Student: The target is a SnoaL-like domain-containing protein from Actinomycetes: MTTRTPTVLDRYIGLADRAVHEEAALQELLALFAPGATVRIGPEPVRGREAVAAFYRAHFAALADSRHYWNTTVLEDGTLRAEWAAAARTADGGLMTVAGVEHARVDADGLIADLHNTFTRPPG

The starting nanobody, numbered sequentially along its chain, is: QLQLVESGGGLVQAGGSLRLSCTASGSNLAMGWFRQGPGKEREFVAVIRVDGASAYYVDSVKGRFTISRDNAKNTLYLQMNSLKSEDTAVYYCAAIVDVWGWKLYWGKGTRVTVSS

Predicted structure:
């Protein structure tokens, strides 16, 4: 159990499982992003608040359930780093696991300005 | 590569109705509608899961628009009622086939113009 105050990256990952089922949680997750935020999980970045919202709505609509576990570190330059792993059930009933490392740059207002994921266990 | 073809757009008077369709060339996990009004960024309208269990709408269309899908025809629909001038936009069909592929597939769009 960590004694550290949760970072915005902890809040982001912690909302993911609820966002599959709850509109309020999805809205909380989207509110963590800066208006000009860039999100890169796969090969192509998604830029801007509207494009980020479109992606996450489609992403969570594609899931029936998920469970995430993660650890966070604050790097010397203030970048947030999380190693994470998840199991998920896709909307068509499939089962998958996935893991990765995420880095988040936080702006002066405390919002995620840049989020970059690298998979360490590809979805499968 | 997934292909999406929209139809059903047109010119309609305020208060009127239109039904948009989008046929997908293959299986997917979810489909939705997005729109881009003049001088605006593309915005979310509605999304529905492949199993039809959940549909979500942007607040401005709740009660007026209904999203649905017919999986036998691999076709997505948007029934738009009580149309307002602010609904004027190009409507894009979108789909996701891979939760972590980080790619939305898009149709070319169908234009809806609501005149007063």

Nothing here is measured; every structure and effect is a prediction.

Binder R49 rests against target A61 and A64, while binder V99 contacts target A62 and L63 and makes a backbone hydrogen bond to H59. How does R49K with V99T affect affinity?

Tutor: Predicted affinity increases, and this variant becomes the incumbent, the design to build on. K49 hydrogen-bonds to the target backbone at V20 and L63 and lies against A61 and A91. T99 loses the H59 bond but meets target L63, T90 and M96, and binder W100 gains target L63 and A88. Lysine's amino group may suit those backbone carbonyls, though neither mutation is tested alone.

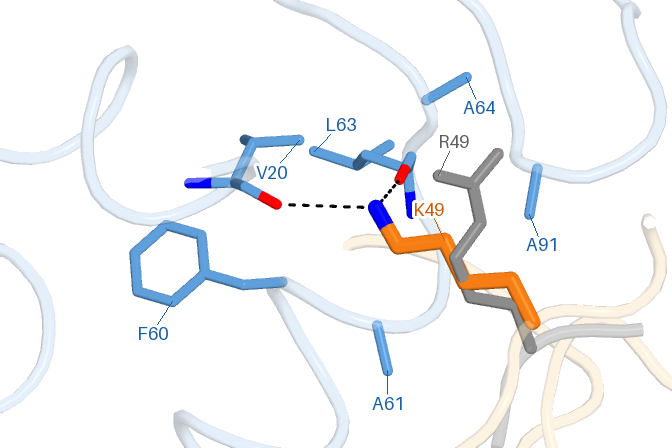
R49K near target V20, A61, L63 and A91, with the old side chain gray, the new one orange and the target's residues blue. Throughout, dashed lines are the polar contacts of just the one model drawn; the description keeps to bonds found in a majority of the models.

Student: Binder Y56 grazes target V20 and H21, G101 skims target G42, P43, F55 and H59, and K103 just reaches target E44. Is the Y56H, G101T, K103F variant going to bind worse?

Tutor: Yes, it is predicted to bind far worse, with no reliable pose, so the incumbent stays. Such light contacts do not explain the loss. Perhaps the binder loop needs glycine's flexibility at 101.

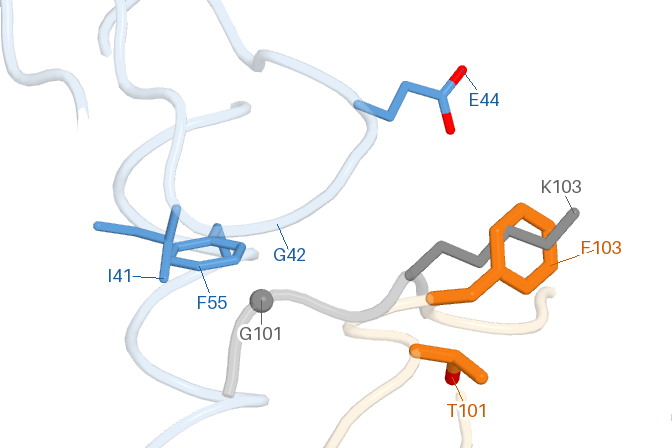
G101T and K103F overlaid on the incumbent's pose, near target I41, G42, E44 and F55.

Student: Binder T99 contacts target L63, T90 and M96, G101 skims the surface, and L104 sits against target A54 and A58. Do T99S, G101Y and L104I compromise recognition?

Tutor: No, predicted recognition is essentially unaffected, and the incumbent stays. Y101 gains target P123 and I104 keeps both alanines, but the smaller S99 makes only faint contact and binder W100 loses target A88. Gains and losses may cancel.

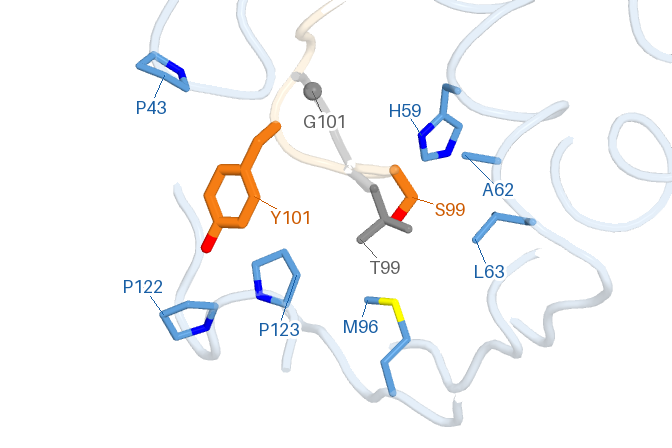
T99S and G101Y with target A62, L63, M96 and P123.

Student: Binder I96 leans on target A58, and L104 on target A54 and A58. Evaluate the effect of I96N with L104N on affinity.

Tutor: Computed affinity decreases sharply, and both are dropped. N96 stays against target A58 and hydrogen-bonds to its backbone, but N104 hardly reaches either alanine. These methyl groups on a target helix probably favor nonpolar partners, and one hydrogen bond may not repay the cost of stripping water from the amides.

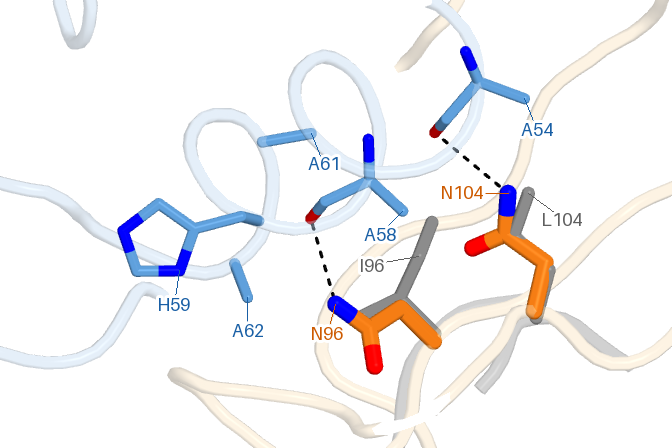
I96N and L104N beside target A54 and A58.

Student: With binder L104 still against target A54 and A58, is the variant with L104I alone going to bind worse?

Tutor: No, it is predicted to bind better and becomes the incumbent. I104 touches the same alanines, so the contacts do not explain the gain; its different branching may fit the helix more snugly. This suggests that T99S and G101Y together offset its benefit earlier.

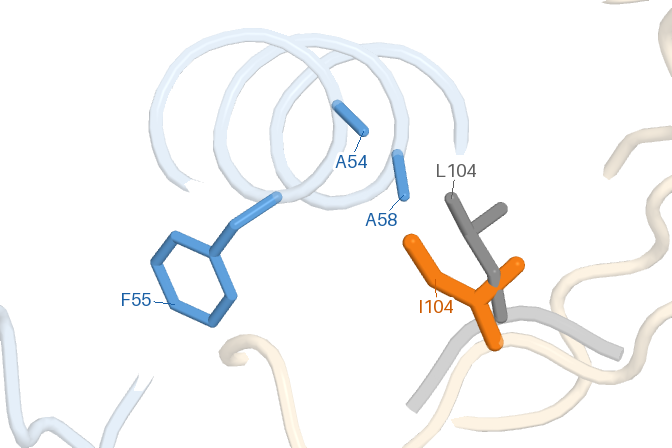
L104I beside target A54, F55 and A58.

Student: Binder L29 contacts target A62 and D92, Y56 grazes target V20 and H21, and D98 brushes target A62. Do L29V, Y56N and D98A compromise recognition?

Tutor: Yes, predicted recognition is severely compromised, with no dependable pose, and none is kept. Valine may fall short of leucine's partners, or the aspartate may support its own loop, but these effects cannot be separated here.

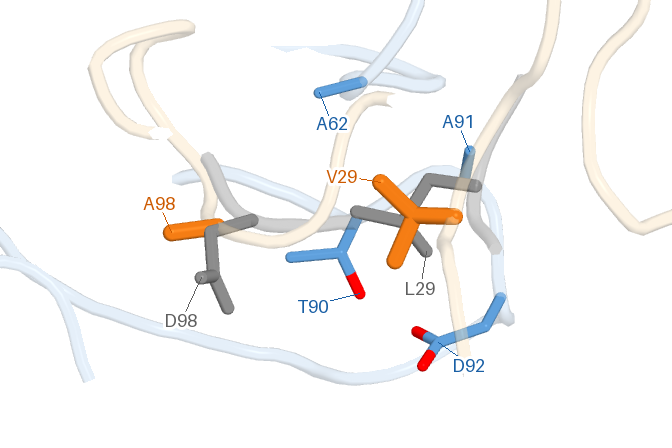
L29V and D98A with target A62, T90, A91 and D92.

Student: Binder W100 nestles among target H59, L63, H68, W84, A86, A88, M96, V98, F119 and P123. What does W100G do to affinity?

Tutor: Modelled affinity decreases, so tryptophan stays. G100 offers only a backbone hydrogen bond to target H59, and binder T99 loses target L63 and M96. Binder R42 gains a salt bridge to target E50, and binder W102 reaches target F119, but these apparently cannot replace a large ring in a mostly hydrophobic pocket.

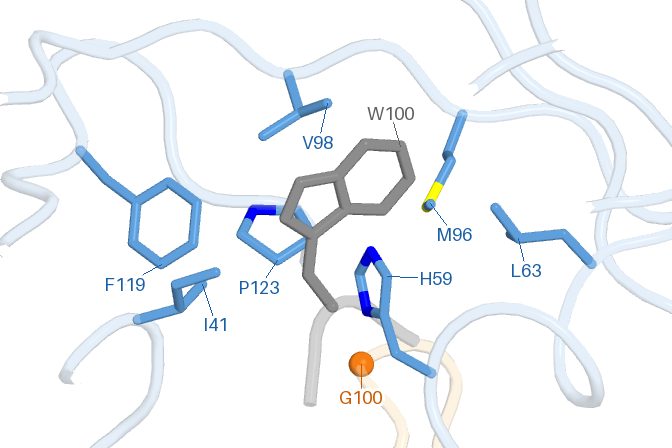
W100G among target H59, L63, M96, V98, F119 and P123.

Student: Binder V50 touches target A91 and D92, I96 touches target A58, and W100 fills that pocket. Is the V50R, I96V, W100G variant going to bind worse?

Tutor: Yes, far worse in the prediction, and it is discarded without a credible pose. The loss exceeds that from W100G alone, suggesting an added cost from the bulky arginine, the shorter valine or both.

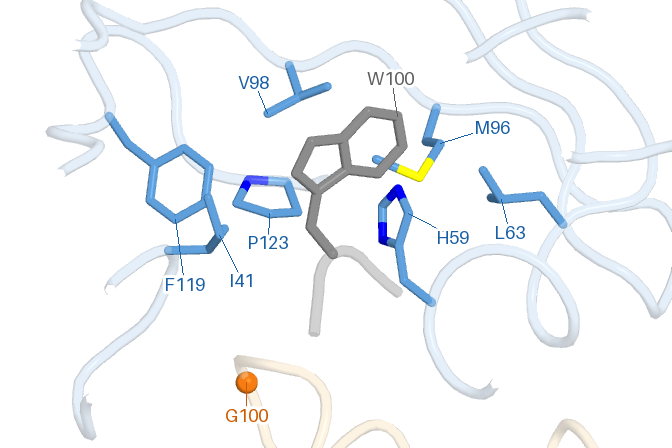
W100G overlaid on the incumbent's pose, among target H59, L63, M96 and F119.

Student: Binder K49 bonds to the backbone of target V20 and L63, Y56 grazes target V20 and H21, and W100 occupies the pocket. Do K49F, Y56H and W100F compromise recognition?

Tutor: Yes, computed recognition suffers greatly, no trustworthy pose emerges, and the incumbent stands. Phenylalanine cannot make lysine's side-chain hydrogen bonds and fills less space than tryptophan. Either could matter, as could the histidine.

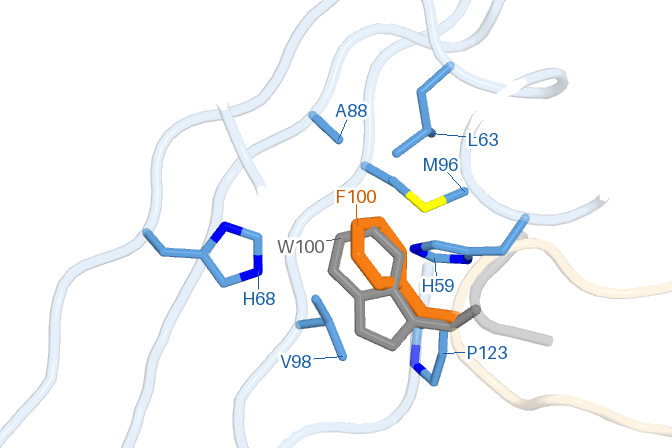
W100F among target H59, L63, H68, A88 and M96.

Student: Binder A30 sits against target A61. Evaluate the effect of A30F on affinity.

Tutor: Predicted affinity decreases steeply, and the binder cannot be placed with confidence, so alanine stays. An alanine facing another alanine suggests a close approach to the helix, probably with no room for a ring.

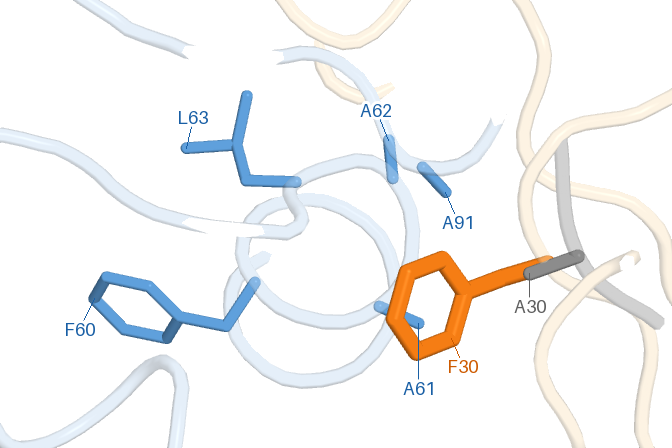
A30F overlaid on the incumbent's pose, near target F60, A61 and A62.

Student: Binder D98 only brushes target A62. Is the D98L variant going to bind worse?

Tutor: Yes, it is expected to bind far worse, lacks a reliable pose and is dropped. That faint contact does not account for the result. Aspartate may help shape the loop carrying binder W100, or suit a water-exposed site better than leucine does.

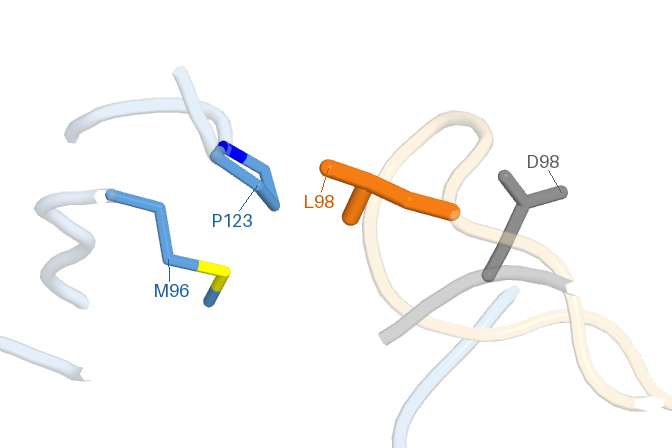
D98L with target M96 and P123.

Student: Binder V50 lies against target A91 and D92. Does V50M compromise recognition?

Tutor: Yes, modelled recognition is compromised, and the mutation is not kept. M50 meets the same target loop residues, so no lost partner explains it. The longer, more flexible methionine may be harder to accommodate.

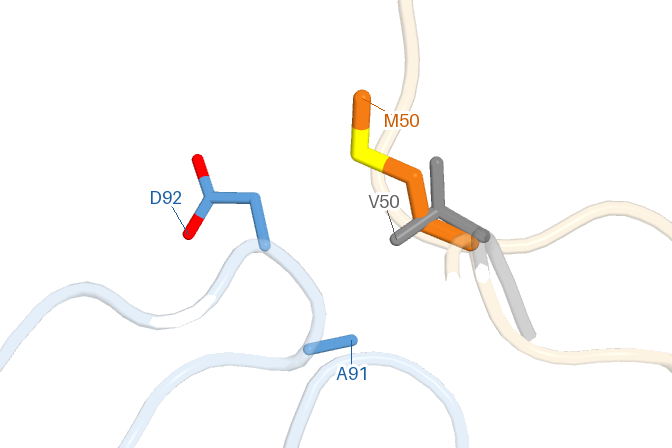
V50M beside target A91 and D92.

Student: Binder K49 touches target A61 and A91, besides bonding to the V20 and L63 backbone. How does K49F alone affect affinity?

Tutor: Computed affinity decreases greatly, so lysine stays. The pose shifts, and F49 lies on target R57, A58 and A61 without those hydrogen bonds. Binder L29, A30 and F34 lose target D92, A61 and A54, respectively. Binder E41 gains a salt bridge to target R47, and binder F44 meets target E50 and A51, but these do not compensate. Lysine's bonds probably help hold the binder in register.

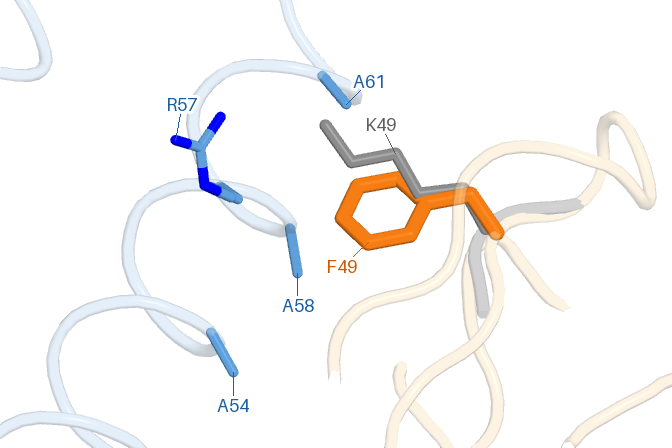
K49F near target A54, R57, A58 and A61, with the incumbent overlaid on the variant's pose.

Student: Binder A30 and K49 both touch target A61, and the lysine also bonds to the target backbone. Is the A30M, K49M variant going to bind worse?

Tutor: Yes, predicted binding is far worse, and neither is kept. The binder adopts a different pose, with M30 on target F55 and A58 and M49 on target A58. Methionine has much of lysine's length but no amino group, and may crowd position 30; either could displace the binder.

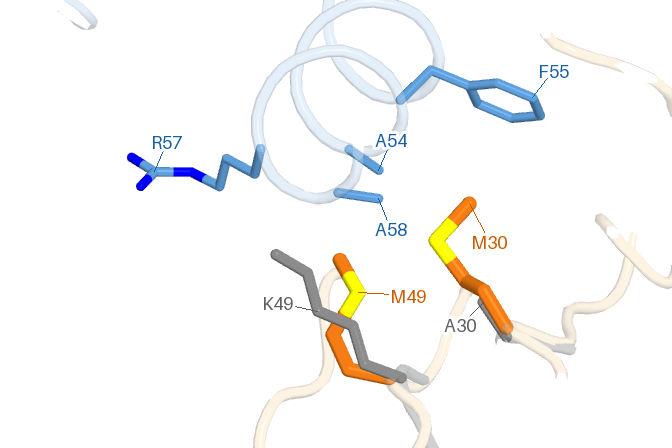
K49M and A30M near target A54, F55, R57 and A58, with the incumbent overlaid on the variant's pose.

Student: Binder V50 contacts target A91 and D92, W102 now just grazes target G42 and P43, and K103 has no lasting contact. Do V50A, W102T and K103R compromise recognition?

Tutor: No, predicted recognition improves, and all three enter the incumbent. A50 keeps target D92, T102 lightly touches target F55, and R103 has no steady partner. The contacts offer no clear explanation. Shedding poorly used bulk may help, but no single mutation can take the credit.

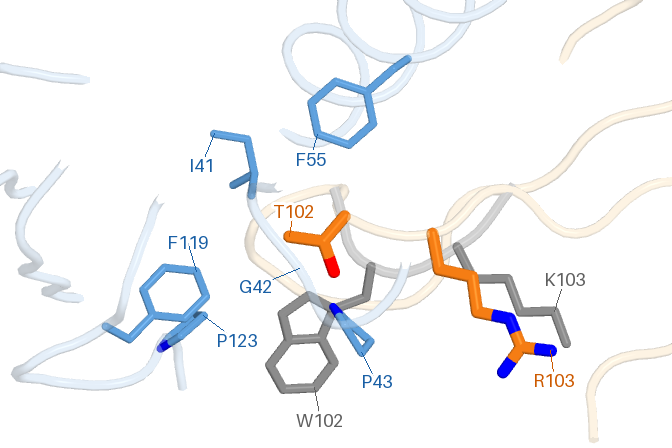
W102T and K103R with target G42, P43 and F55.

Student: Binder V97 has no consistent target contact, and D98 brushes target A62. Evaluate the effect of V97T with D98L on affinity.

Tutor: Expected affinity decreases sharply, with no convincing pose, and the incumbent holds. D98L does similar damage alone, so it is the likelier cause, and V97T does not rescue it.

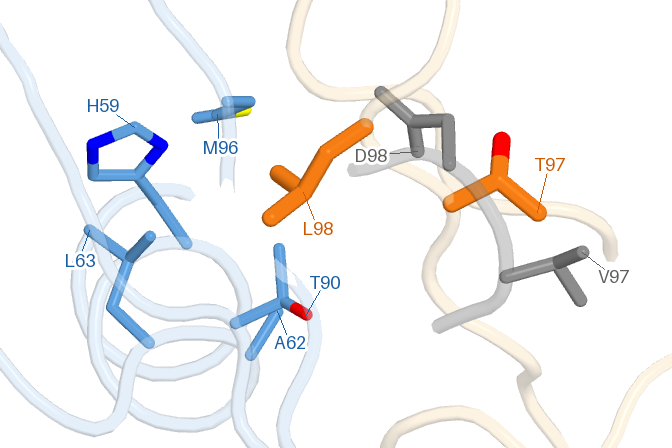
D98L and V97T with target H59, A62, L63, T90 and M96.

Student: Binder A53 has no regular partner, I96 leans on target A58, and W100 fills the pocket. Is the A53I, I96A, W100G variant going to bind worse?

Tutor: Yes, it is modelled to bind worse and is set aside. I53 finds no steady contact, A96 scarcely reaches target A58, and G100 only skims target F119 and P123, although binder A50 picks up target A91. The emptied pocket could explain much of the loss, given the result for W100G alone.

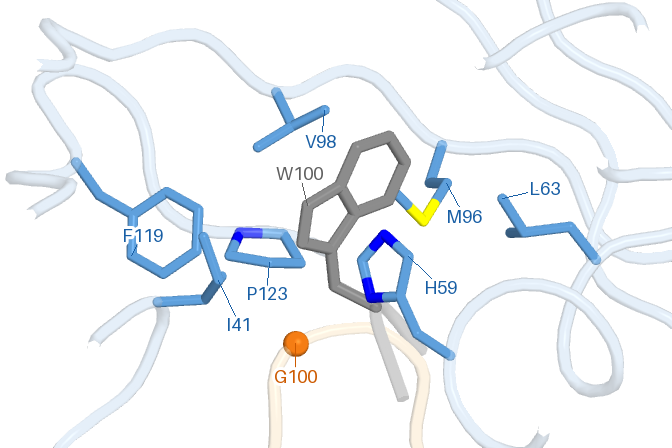
W100G with target H59, M96, F119 and P123.

Student: Binder K49 bonds to target V20 and L63, T99 now rests on target M96, and W100 sits in the pocket. Do K49R, T99V and W100G compromise recognition?

Tutor: Yes, predicted recognition is heavily compromised, and the incumbent stays. R49 keeps target A61 and the L63 backbone bond but loses the V20 bond. V99 contacts target T90, M96 and P123, while G100 makes a backbone hydrogen bond to target H59. Binder R103 gains target P43, and binder A50 loses target D92. Restoring the starting residues at 49 and 99 probably compounds the cost of removing tryptophan.

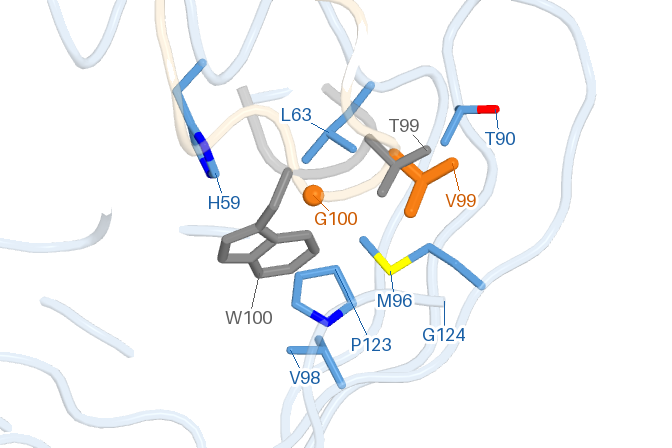
W100G and T99V among target H59, T90, M96 and P123.

Student: Which design is best overall?

Tutor: The incumbent carrying R49K, V50A, T99 in place of V99, W102T, K103R and L104I, which is predicted to bind far better than the start, in a confidently modelled pose: QLQLVESGGGLVQAGGSLRLSCTASGSNLAMGWFRQGPGKEREFVAVIKADGASAYYVDSVKGRFTISRDNAKNTLYLQMNSLKSEDTAVYYCAAIVDTWGTRIYWGKGTRVTVSS

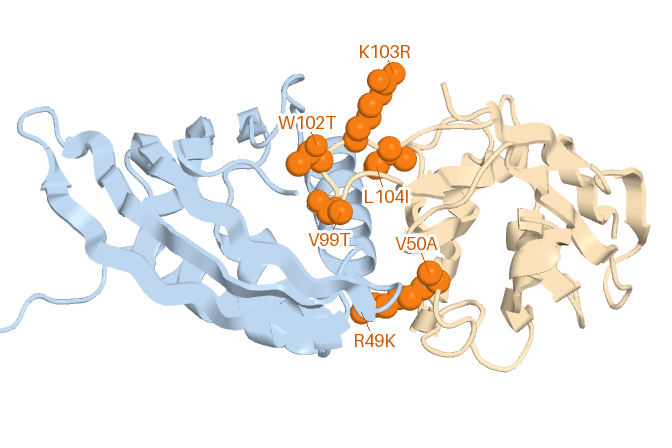
The final complex, with the target pale blue, the binder pale orange and side chains that differ from the start as orange spheres.

Student: What does this target want from a binder?

Tutor: The predictions favor tryptophan at binder position 100, filling the pocket lined by target L63, W84, M96, V98 and F119, and lysine at 49, bonding to the backbone of target V20 and L63. Along the target helix they favor nonpolar side chains of fitting size: alanine at 30 against A61, isoleucine at 96 against A58, and isoleucine over leucine at 104 against A54 and A58.

Around that core, binder L29 and a small residue at 50 meet target D92, and binder T99 meets target M96. Binder F34 and F44 rest on target A54 and R57, respectively, and binder E41 and R42 on target E50.

The predictions disfavor emptying the pocket, phenylalanine at 49, bulk at 30 or 50, and asparagines at 96 and 104 together. They also favor keeping aspartate at binder position 98, even though it hardly touches the target.